A binder for the sulfur carrier protein ThiS from Gammaproteobacteria faces a chemically mixed surface, where short strands and loops place charged, polar and nonpolar side chains close together. Covering such a site displaces water, so an antibody Fv must match its shape while supplying partners for the polar groups it buries. All structures and effects on binding described here are computed, and none has been tested by experiment.

Target sequence: MPKLSLNGEQITLLDLKSLSSLLDDQGYQSQKIAVAINGSFVPRSQYGETMVNDNDEVDVIQAVGGG

Starting Fv: VH: EVQLQQSGVELVRAGSSVKMSCKASGYTFTDHAMNWVKQRPGQGLEWIGYNNLRRDVITYNEKFKGKTTLTVDKSSNTAYMQLRSLTSEDSAVYFCARSGRRAGALMGDYWGQGTTLTVSS VL: DIQMTQIPSSLSASLGDRVSISCRASQDIDSGVNWYQQKPDGTIKLLIYFTSNLESGVPSRFSGSGSGTDYSLTISNLEQEDIATYFCQQLLSNSRTFGGGTKLEIK

Predicted starting complex, target first:
Amino acid sequence: MPKLSLNGEQITLLDLKSLSSLLDDQGYQSQKIAVAINGSFVPRSQYGETMVNDNDEVDVIQAVGGG
Amino acid sequence: EVQLQQSGVELVRAGSSVKMSCKASGYTFTDHAMNWVKQRPGQGLEWIGYNNLRRDVITYNEKFKGKTTLTVDKSSNTAYMQLRSLTSEDSAVYFCARSGRRAGALMGDYWGQGTTLTVSS
Amino acid sequence: DIQMTQIPSSLSASLGDRVSISCRASQDIDSGVNWYQQKPDGTIKLLIYFTSNLESGVPSRFSGSGSGTDYSLTISNLEQEDIATYFCQQLLSNSRTFGGGTKLEIK
């Protein structure tokens, strides 16, 4: 089972999945966040085609502000 | 408290190599990537690369791949940067900077004080 | 490679002023911009991450905004301690390019 870090906490997945699926499962709304995987920024347009892998470090920031 | 203590001033001859250090304290060293940044006098900042200590993966800015080698000693919580084949273009202040855990702070939530390198002919 | 054009290169203002510093990216960077302050003694601090998020301990008179290719840092109610050089940085590509810097002085 893949294991990855989400904001510094380890989580275990049943299957490998896309970043968008991970974010949905974790309750994030994609227009209100920014994401880095292993220190590299991931644009929102790439969430659906970006796969999260075993030992990945996923960092999610929730955006502040209205705009 | 998070601290990054860098090694002292370096005065070296052109053509030689130099290895500078960045000792981390106040946090779990392997939880955060370590970045390196170059600042030439009167010029902006250039990102050199980082070492992802959890994954043992190094990523370089393409401009610095042939110039730099990034290493760590996890037992002493110390990151190193080696510069080779030094020229006057390498004279600069070099900073280490810790990546934060958040995407927007992934580079440089805490910075070292800088190491000044002067390359003489 | 993504270039960051930072304007102005230097700025002179009075205490209490509101000033803005602009960074333009050579391509859309999807809000992946940080802002840093370098004090005259050379120390560097993160001010703003991901366009508009204020780093812990940074005064609320600092704010960031922008989208696409155009980003700005605004300092309201300028104070003496704000004398510094300010840099933007794009985070989208592995060059992680900084802007050229803006040196802020008090006249």

Residues are numbered sequentially along each chain, without a standard antibody scheme. The starting Fv, which cannot be placed reliably on the target, is the first lead.

## Candidate 1

Heavy-chain A103->L with light-chain D30->V and N53->W is predicted to be deleterious. All three edits add hydrophobic surface, in CDR-H3, CDR-L1 and CDR-L2 respectively, but no dependable binding mode emerges to explain the result.

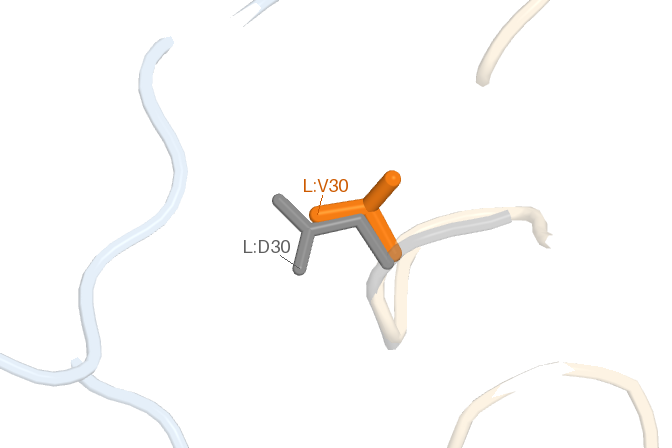
Light-chain D30->V, with no target residue near enough to draw; close-ups show old side chains in gray, new ones in orange and target residues in blue. Each close-up shows one of several predicted models, with close polar atoms joined by dashes; the discussion ignores those that don't recur across predictions.

## Candidate 2

Heavy-chain L106->Q and light-chain L92->K leave predicted affinity essentially unchanged. A leucine in each CDR3 becomes polar or charged, and the placement remains uncertain.

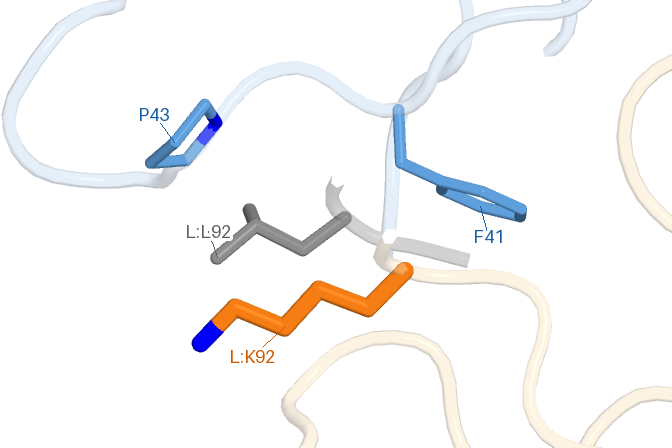
Light-chain L92->K with target F41 and P43.

## Candidate 3

With heavy-chain R55->S and R101->K and light-chain I29->T, computed binding goes down. Two guanidinium groups disappear, which could limit hydrogen bonding, though there are no trustworthy contacts to test that idea.

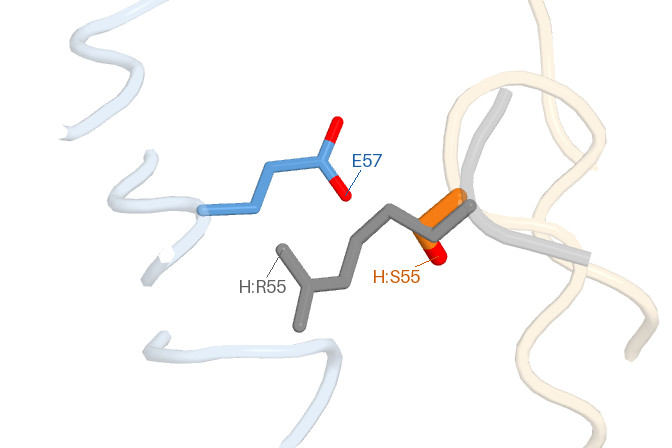
Heavy-chain R55->S with target E57.

## Candidate 4

Heavy-chain A103->Y and light-chain I29->Y are expected to reduce affinity. Tyrosine offers both a ring and a hydroxyl, yet neither new residue finds a well-defined partner.

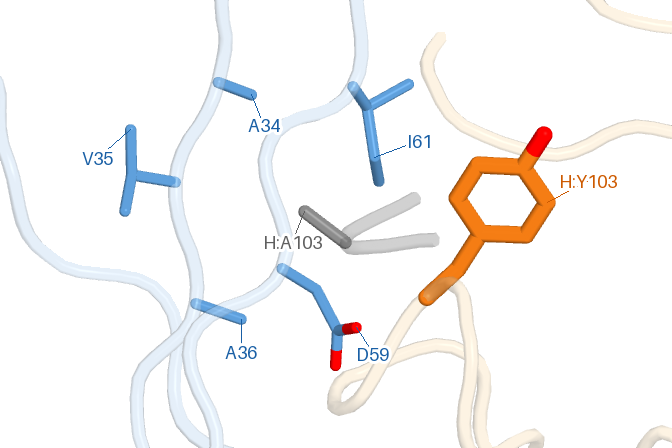
Heavy-chain A103->Y with target A34, V35, A36, D59 and I61.

## Candidate 5

The combination of heavy-chain R54->K and G104->S with light-chain Y49->E and R96->V is predicted to be neutral. The light chain becomes more negative, through edits in its framework and CDR-L3, without settling on the target.

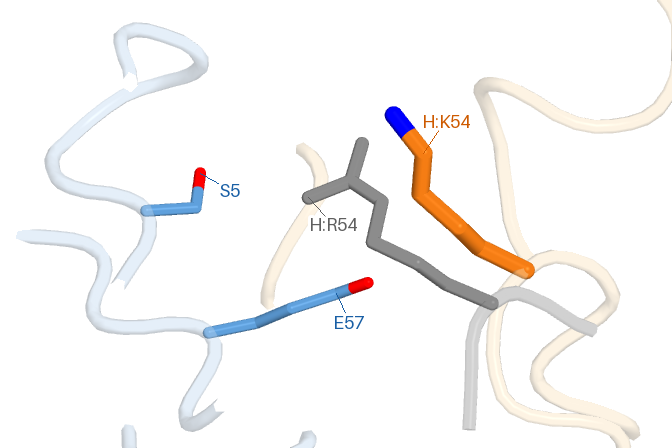
Heavy-chain R54->K with target S5 and E57.

## Candidate 6

Four light-chain edits, G32->M, Y49->W, N53->L and L92->R, make little difference to computed binding. They introduce large side chains across all three loops and the adjoining framework, but the complex stays ill defined.

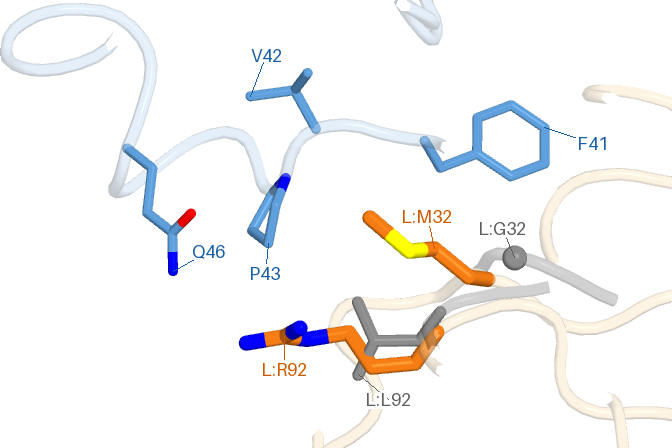
Light-chain L92->R and G32->M with target F41, V42, P43 and Q46.

## Candidate 7

When heavy-chain R54->K and A103->P accompany light-chain G32->F, predicted affinity decreases. Adding proline and removing glycine both restrict the backbone, although the unresolved docking leaves the cause open.

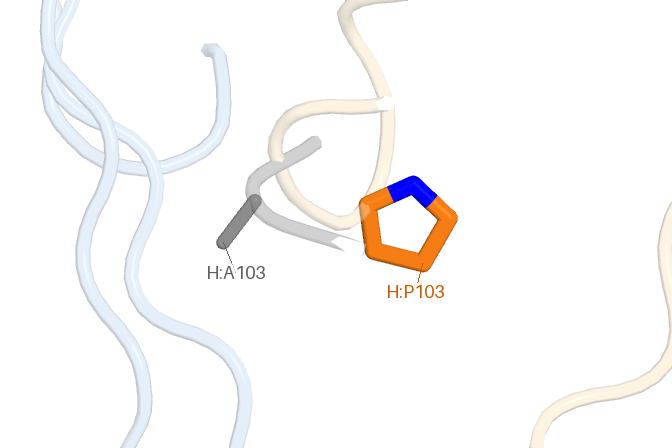
Heavy-chain A103->P, with no target residue close enough to be drawn.

## Candidate 8

Heavy-chain N52->K and A103->F with light-chain L92->K are predicted to be deleterious, again without a reliable placement. Every enlargement of heavy-chain A103 so far has come in a poorer candidate. This suggests little room there, but other edits were always present.

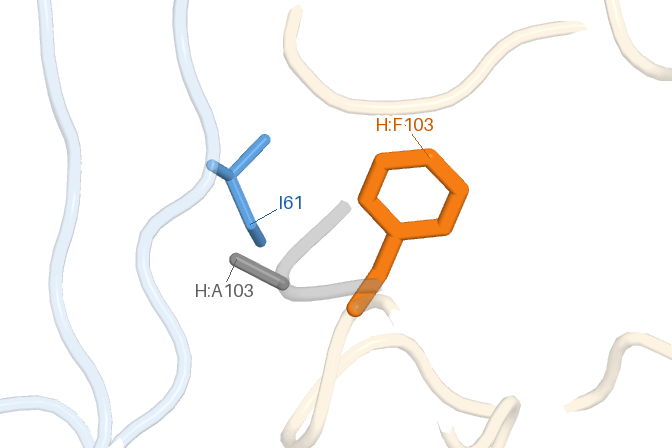
Heavy-chain A103->F with target I61.

## Candidate 9

For heavy-chain G104->M and L106->I with light-chain G32->S, computed binding holds level. Contacts can now be described: heavy-chain M104 lies against target E57 and forms a backbone hydrogen bond to D59, heavy-chain I106 meets target I61, and light-chain S32 grazes target F41. They bring no clear advantage, so the starting Fv remains the current lead.

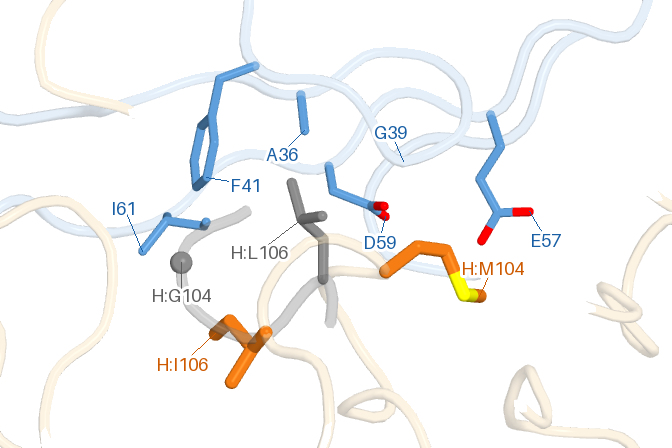
Heavy-chain L106->I and G104->M with target A36, G39, F41, E57, D59 and I61.

## Candidate 10

Heavy-chain R102->Y and A105->P are expected to enhance affinity greatly. Where the starting Fv had no credible binding mode, heavy-chain Y102 now rests on the target's N7 and G8 loop. Glycine leaves its backbone exposed, offering a plausible seat for a flat ring. Heavy-chain P105 makes no persistent target contact and may instead shape CDR-H3. Their contributions cannot be separated, and both are carried into the new lead.

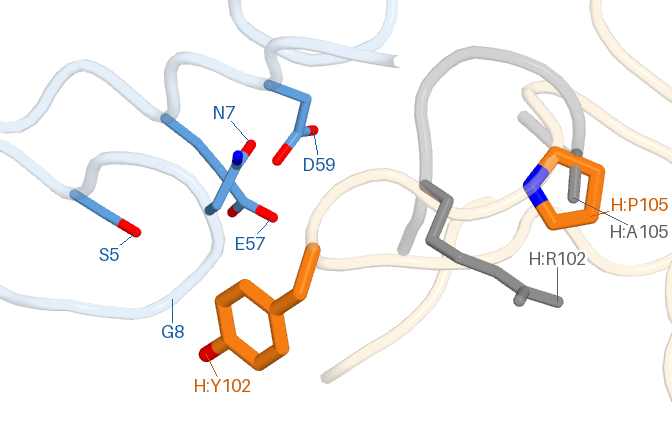
Heavy-chain R102->Y and A105->P with target S5, N7, G8, E57 and D59.

## Candidate 11

Predicted affinity decreases sharply with heavy-chain Y50->W and light-chain G32->L and S52->Y. Heavy-chain position 50 trades a hydrogen bond to target S40 for packing against G39. Light-chain position 52 likewise exchanges a bond to the target's G65 backbone for contact with G65 and G66, while light-chain L32 reaches target F41.

The Fv shifts. Heavy-chain N52 and R55 move from target N38 toward E57, and heavy-chain R101 loses its salt bridge to E57, although heavy-chain R54 gains one to target D59. The extra bulk seems to displace a polar network that new packing cannot replace.

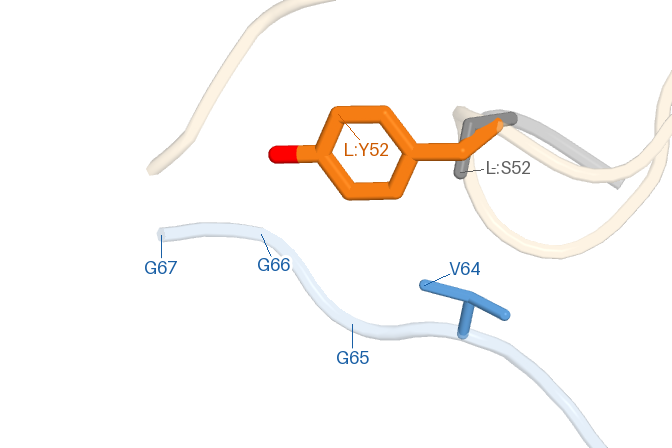
Light-chain S52->Y with target V64, G65, G66 and G67.

## Candidate 12

Heavy-chain Y102->G and M107->V with light-chain L92->G are predicted to be strongly deleterious. Heavy-chain G102 only brushes target N7, D59 and V60, and light-chain G92 gives up the leucine's packing on target F41 and P43. Heavy-chain position 107 has no lasting target contact in either form. The Fv moves, gaining a few contacts elsewhere but breaking the salt bridges from heavy-chain R54 and R101 to target E57. Removing two supporting side chains probably loosens the whole arrangement.

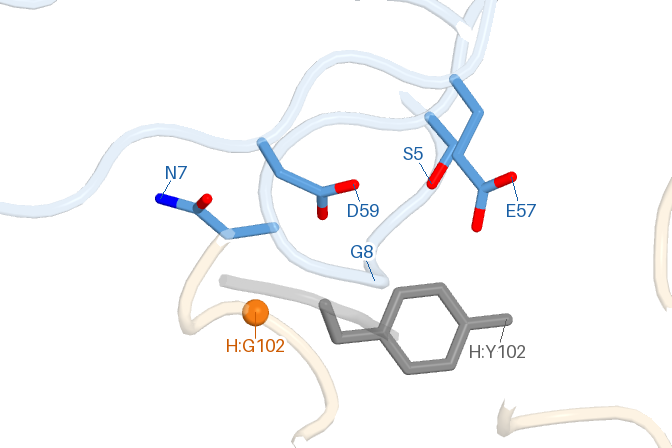
Heavy-chain Y102->G with target S5, N7, G8, E57 and D59.

## Candidate 13

With heavy-chain Y50->F and light-chain G32->F, N53->S and L92->T, computed binding goes down steeply, and the Fv can no longer be placed with assurance. Heavy-chain F50 lacks the hydroxyl that could bond to target S40. Light-chain T92 offers less nonpolar surface for target F41 and P43, and a rigid ring at light-chain 32 may crowd the same patch. Light-chain N53 had only skimmed target I61 and Q62. No single edit can be blamed.

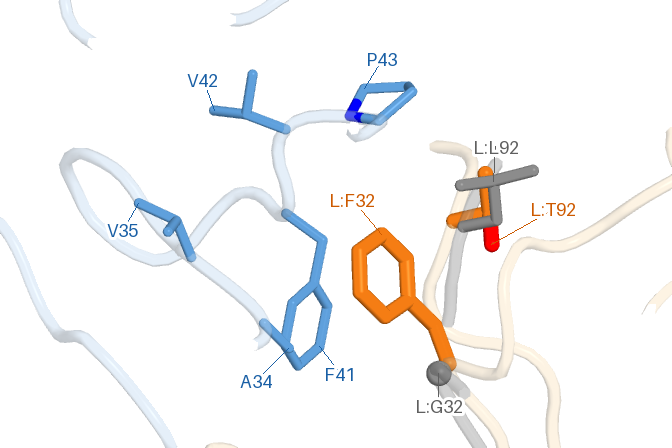
Light-chain G32->F and L92->T with target A34, V35, F41, V42 and P43.

## Candidate 14

Heavy-chain V57->T with light-chain G32->A and L92->Y is predicted to be beneficial. The methyl of light-chain A32 turns a glancing contact with target F41 into packing. Light-chain Y92 keeps the leucine's partners, target F41 and P43, whose rings plausibly suit an aromatic neighbor. Heavy-chain position 57 still makes no consistent target contact, while nearby heavy-chain R54 now lies against target E57. All three edits pass into the current lead.

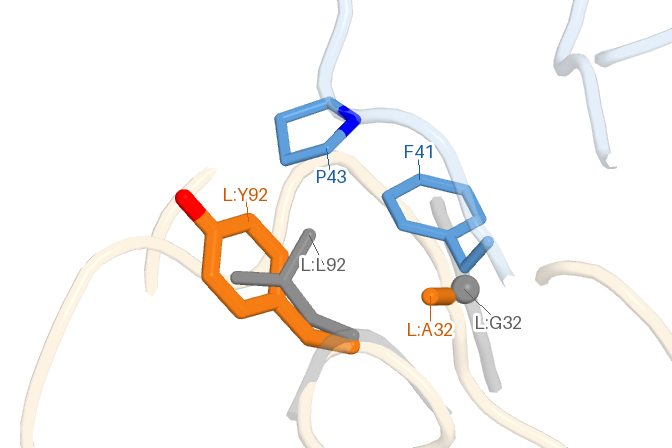
Light-chain L92->Y and G32->A with target F41 and P43.

## Candidate 15

Heavy-chain L106->K with light-chain I29->N and F50->V is expected to reduce affinity markedly, and the binding mode becomes uncertain. In the current lead, light-chain F50 spans target A34, F41 and I61, heavy-chain L106 sits against target G39, and light-chain I29 just reaches target F41. Valine probably cannot cover the same area, and lysine brings a charge toward a largely nonpolar surface.

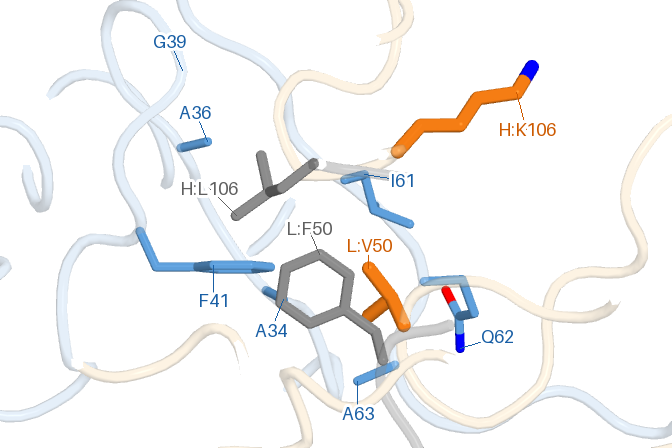
Light-chain F50->V and heavy-chain L106->K with target A34, A36, G39, F41, I61, Q62 and A63.

## Candidate 16

After heavy-chain R55->Y and light-chain D30->W, predicted affinity decreases substantially and no secure placement remains. Heavy-chain R55 had hydrogen-bonded to target N38 and the N55 backbone. Light-chain D30 had packed against target F41 and R44, engaging the latter through a salt bridge and a bond to its backbone. Aromatic rings are unlikely to reproduce these directional, polar interactions.

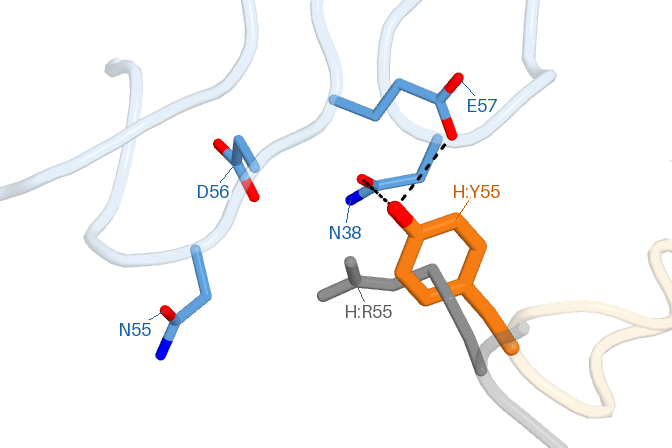
Heavy-chain R55->Y with target N38, N55, D56 and E57.

## Candidate 17

Heavy-chain A103->G and G104->R with light-chain S31->D and A32->M make computed binding go up. Light-chain S31 had no stable partner, whereas D31 forms salt bridges with target K32 and R44. Light-chain M32 extends the packing from target F41 to A34. Its flexibility may help, since leucine and phenylalanine here appeared only in poorer candidates, though methionine brought no gain in candidate 6.

Heavy-chain G103 gives up packing on target I61, and heavy-chain R104, like the glycine before it, scarcely reaches that residue. Heavy-chain L106 now contacts target I61, and heavy-chain R101 adds a salt bridge to target D59. In exchange, light-chain D30 loses its salt bridge to target R44, light-chain F50 leaves target F41, and light-chain R96 loses a bond to the target's G39 backbone. The four edits share the credit and enter the current lead together.

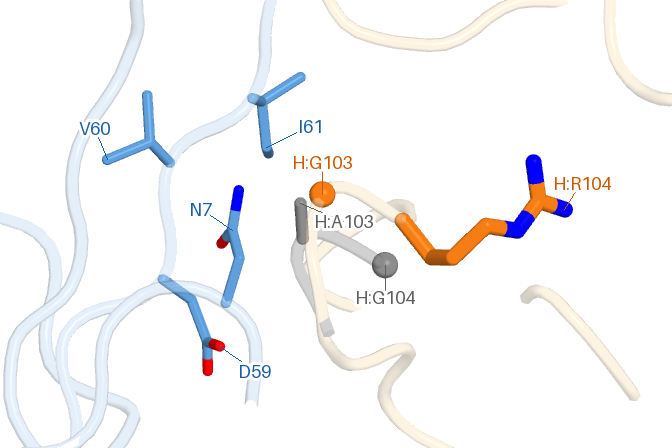
Heavy-chain A103->G and G104->R with target N7, D59, V60 and I61.

## Candidate 18

Heavy-chain Y102->D and light-chain Y49->F are predicted to be highly deleterious. Light-chain F49 preserves the packing on target I61. Heavy-chain D102 retains the backbone bond to target D59 and the contact with N7, but no longer covers G8, and neighboring heavy-chain R101 loses its salt bridges to target E57 and D59. A carboxylate beside these acids may repel them or compete for the arginine, making it the likelier cause, although it is not tested alone.

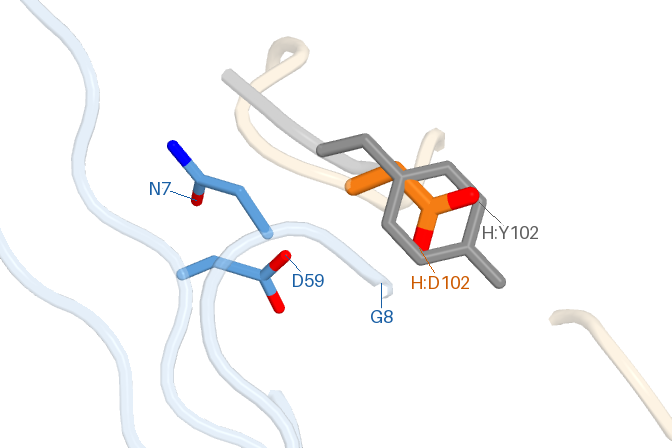
Heavy-chain Y102->D with target N7, G8 and D59.

## What the target favors

Candidate 17 is the best design overall, with a confidently modelled interface and far stronger predicted binding than the starting Fv. It carries heavy-chain V57->T, R102->Y, A103->G, G104->R and A105->P, together with light-chain S31->D, G32->M and L92->Y.

Final Fv: VH: EVQLQQSGVELVRAGSSVKMSCKASGYTFTDHAMNWVKQRPGQGLEWIGYNNLRRDTITYNEKFKGKTTLTVDKSSNTAYMQLRSLTSEDSAVYFCARSGRYGRPLMGDYWGQGTTLTVSS VL: DIQMTQIPSSLSASLGDRVSISCRASQDIDDMVNWYQQKPDGTIKLLIYFTSNLESGVPSRFSGSGSGTDYSLTISNLEQEDIATYFCQQLYSNSRTFGGGTKLEIK

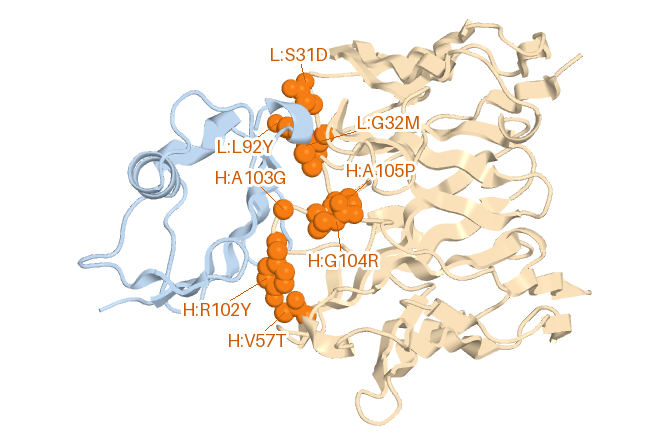
The final complex, with the target in pale blue, the binder in pale orange and side chains that differ from the start as orange spheres.

The predictions favor matching each region's chemistry. On the heavy chain, arginines at 54 and 101 answer target E57, with the latter also reaching D59, while an aromatic residue at 102 covers target N7 and G8. Heavy-chain Y50, N52 and R55 supply hydrogen bonds to target G39, N38 and N55. On the light chain, aspartates at 30 and 31 suit the basic region around target K32 and R44, and N53 bonds to the target backbone at Q62 and V64.

Between these polar anchors, target A34, F41, P43 and I61 favor hydrophobic or aromatic cover, provided by heavy-chain L106 and light-chain M32, Y49, F50 and Y92.

The predictions argue against an acid or glycine at heavy-chain 102, enlargement of heavy-chain 103, trimming the residues that cover the nonpolar patch, and exchanging polar anchors for bulky rings. Because every candidate combines edits, each positional preference remains an inference.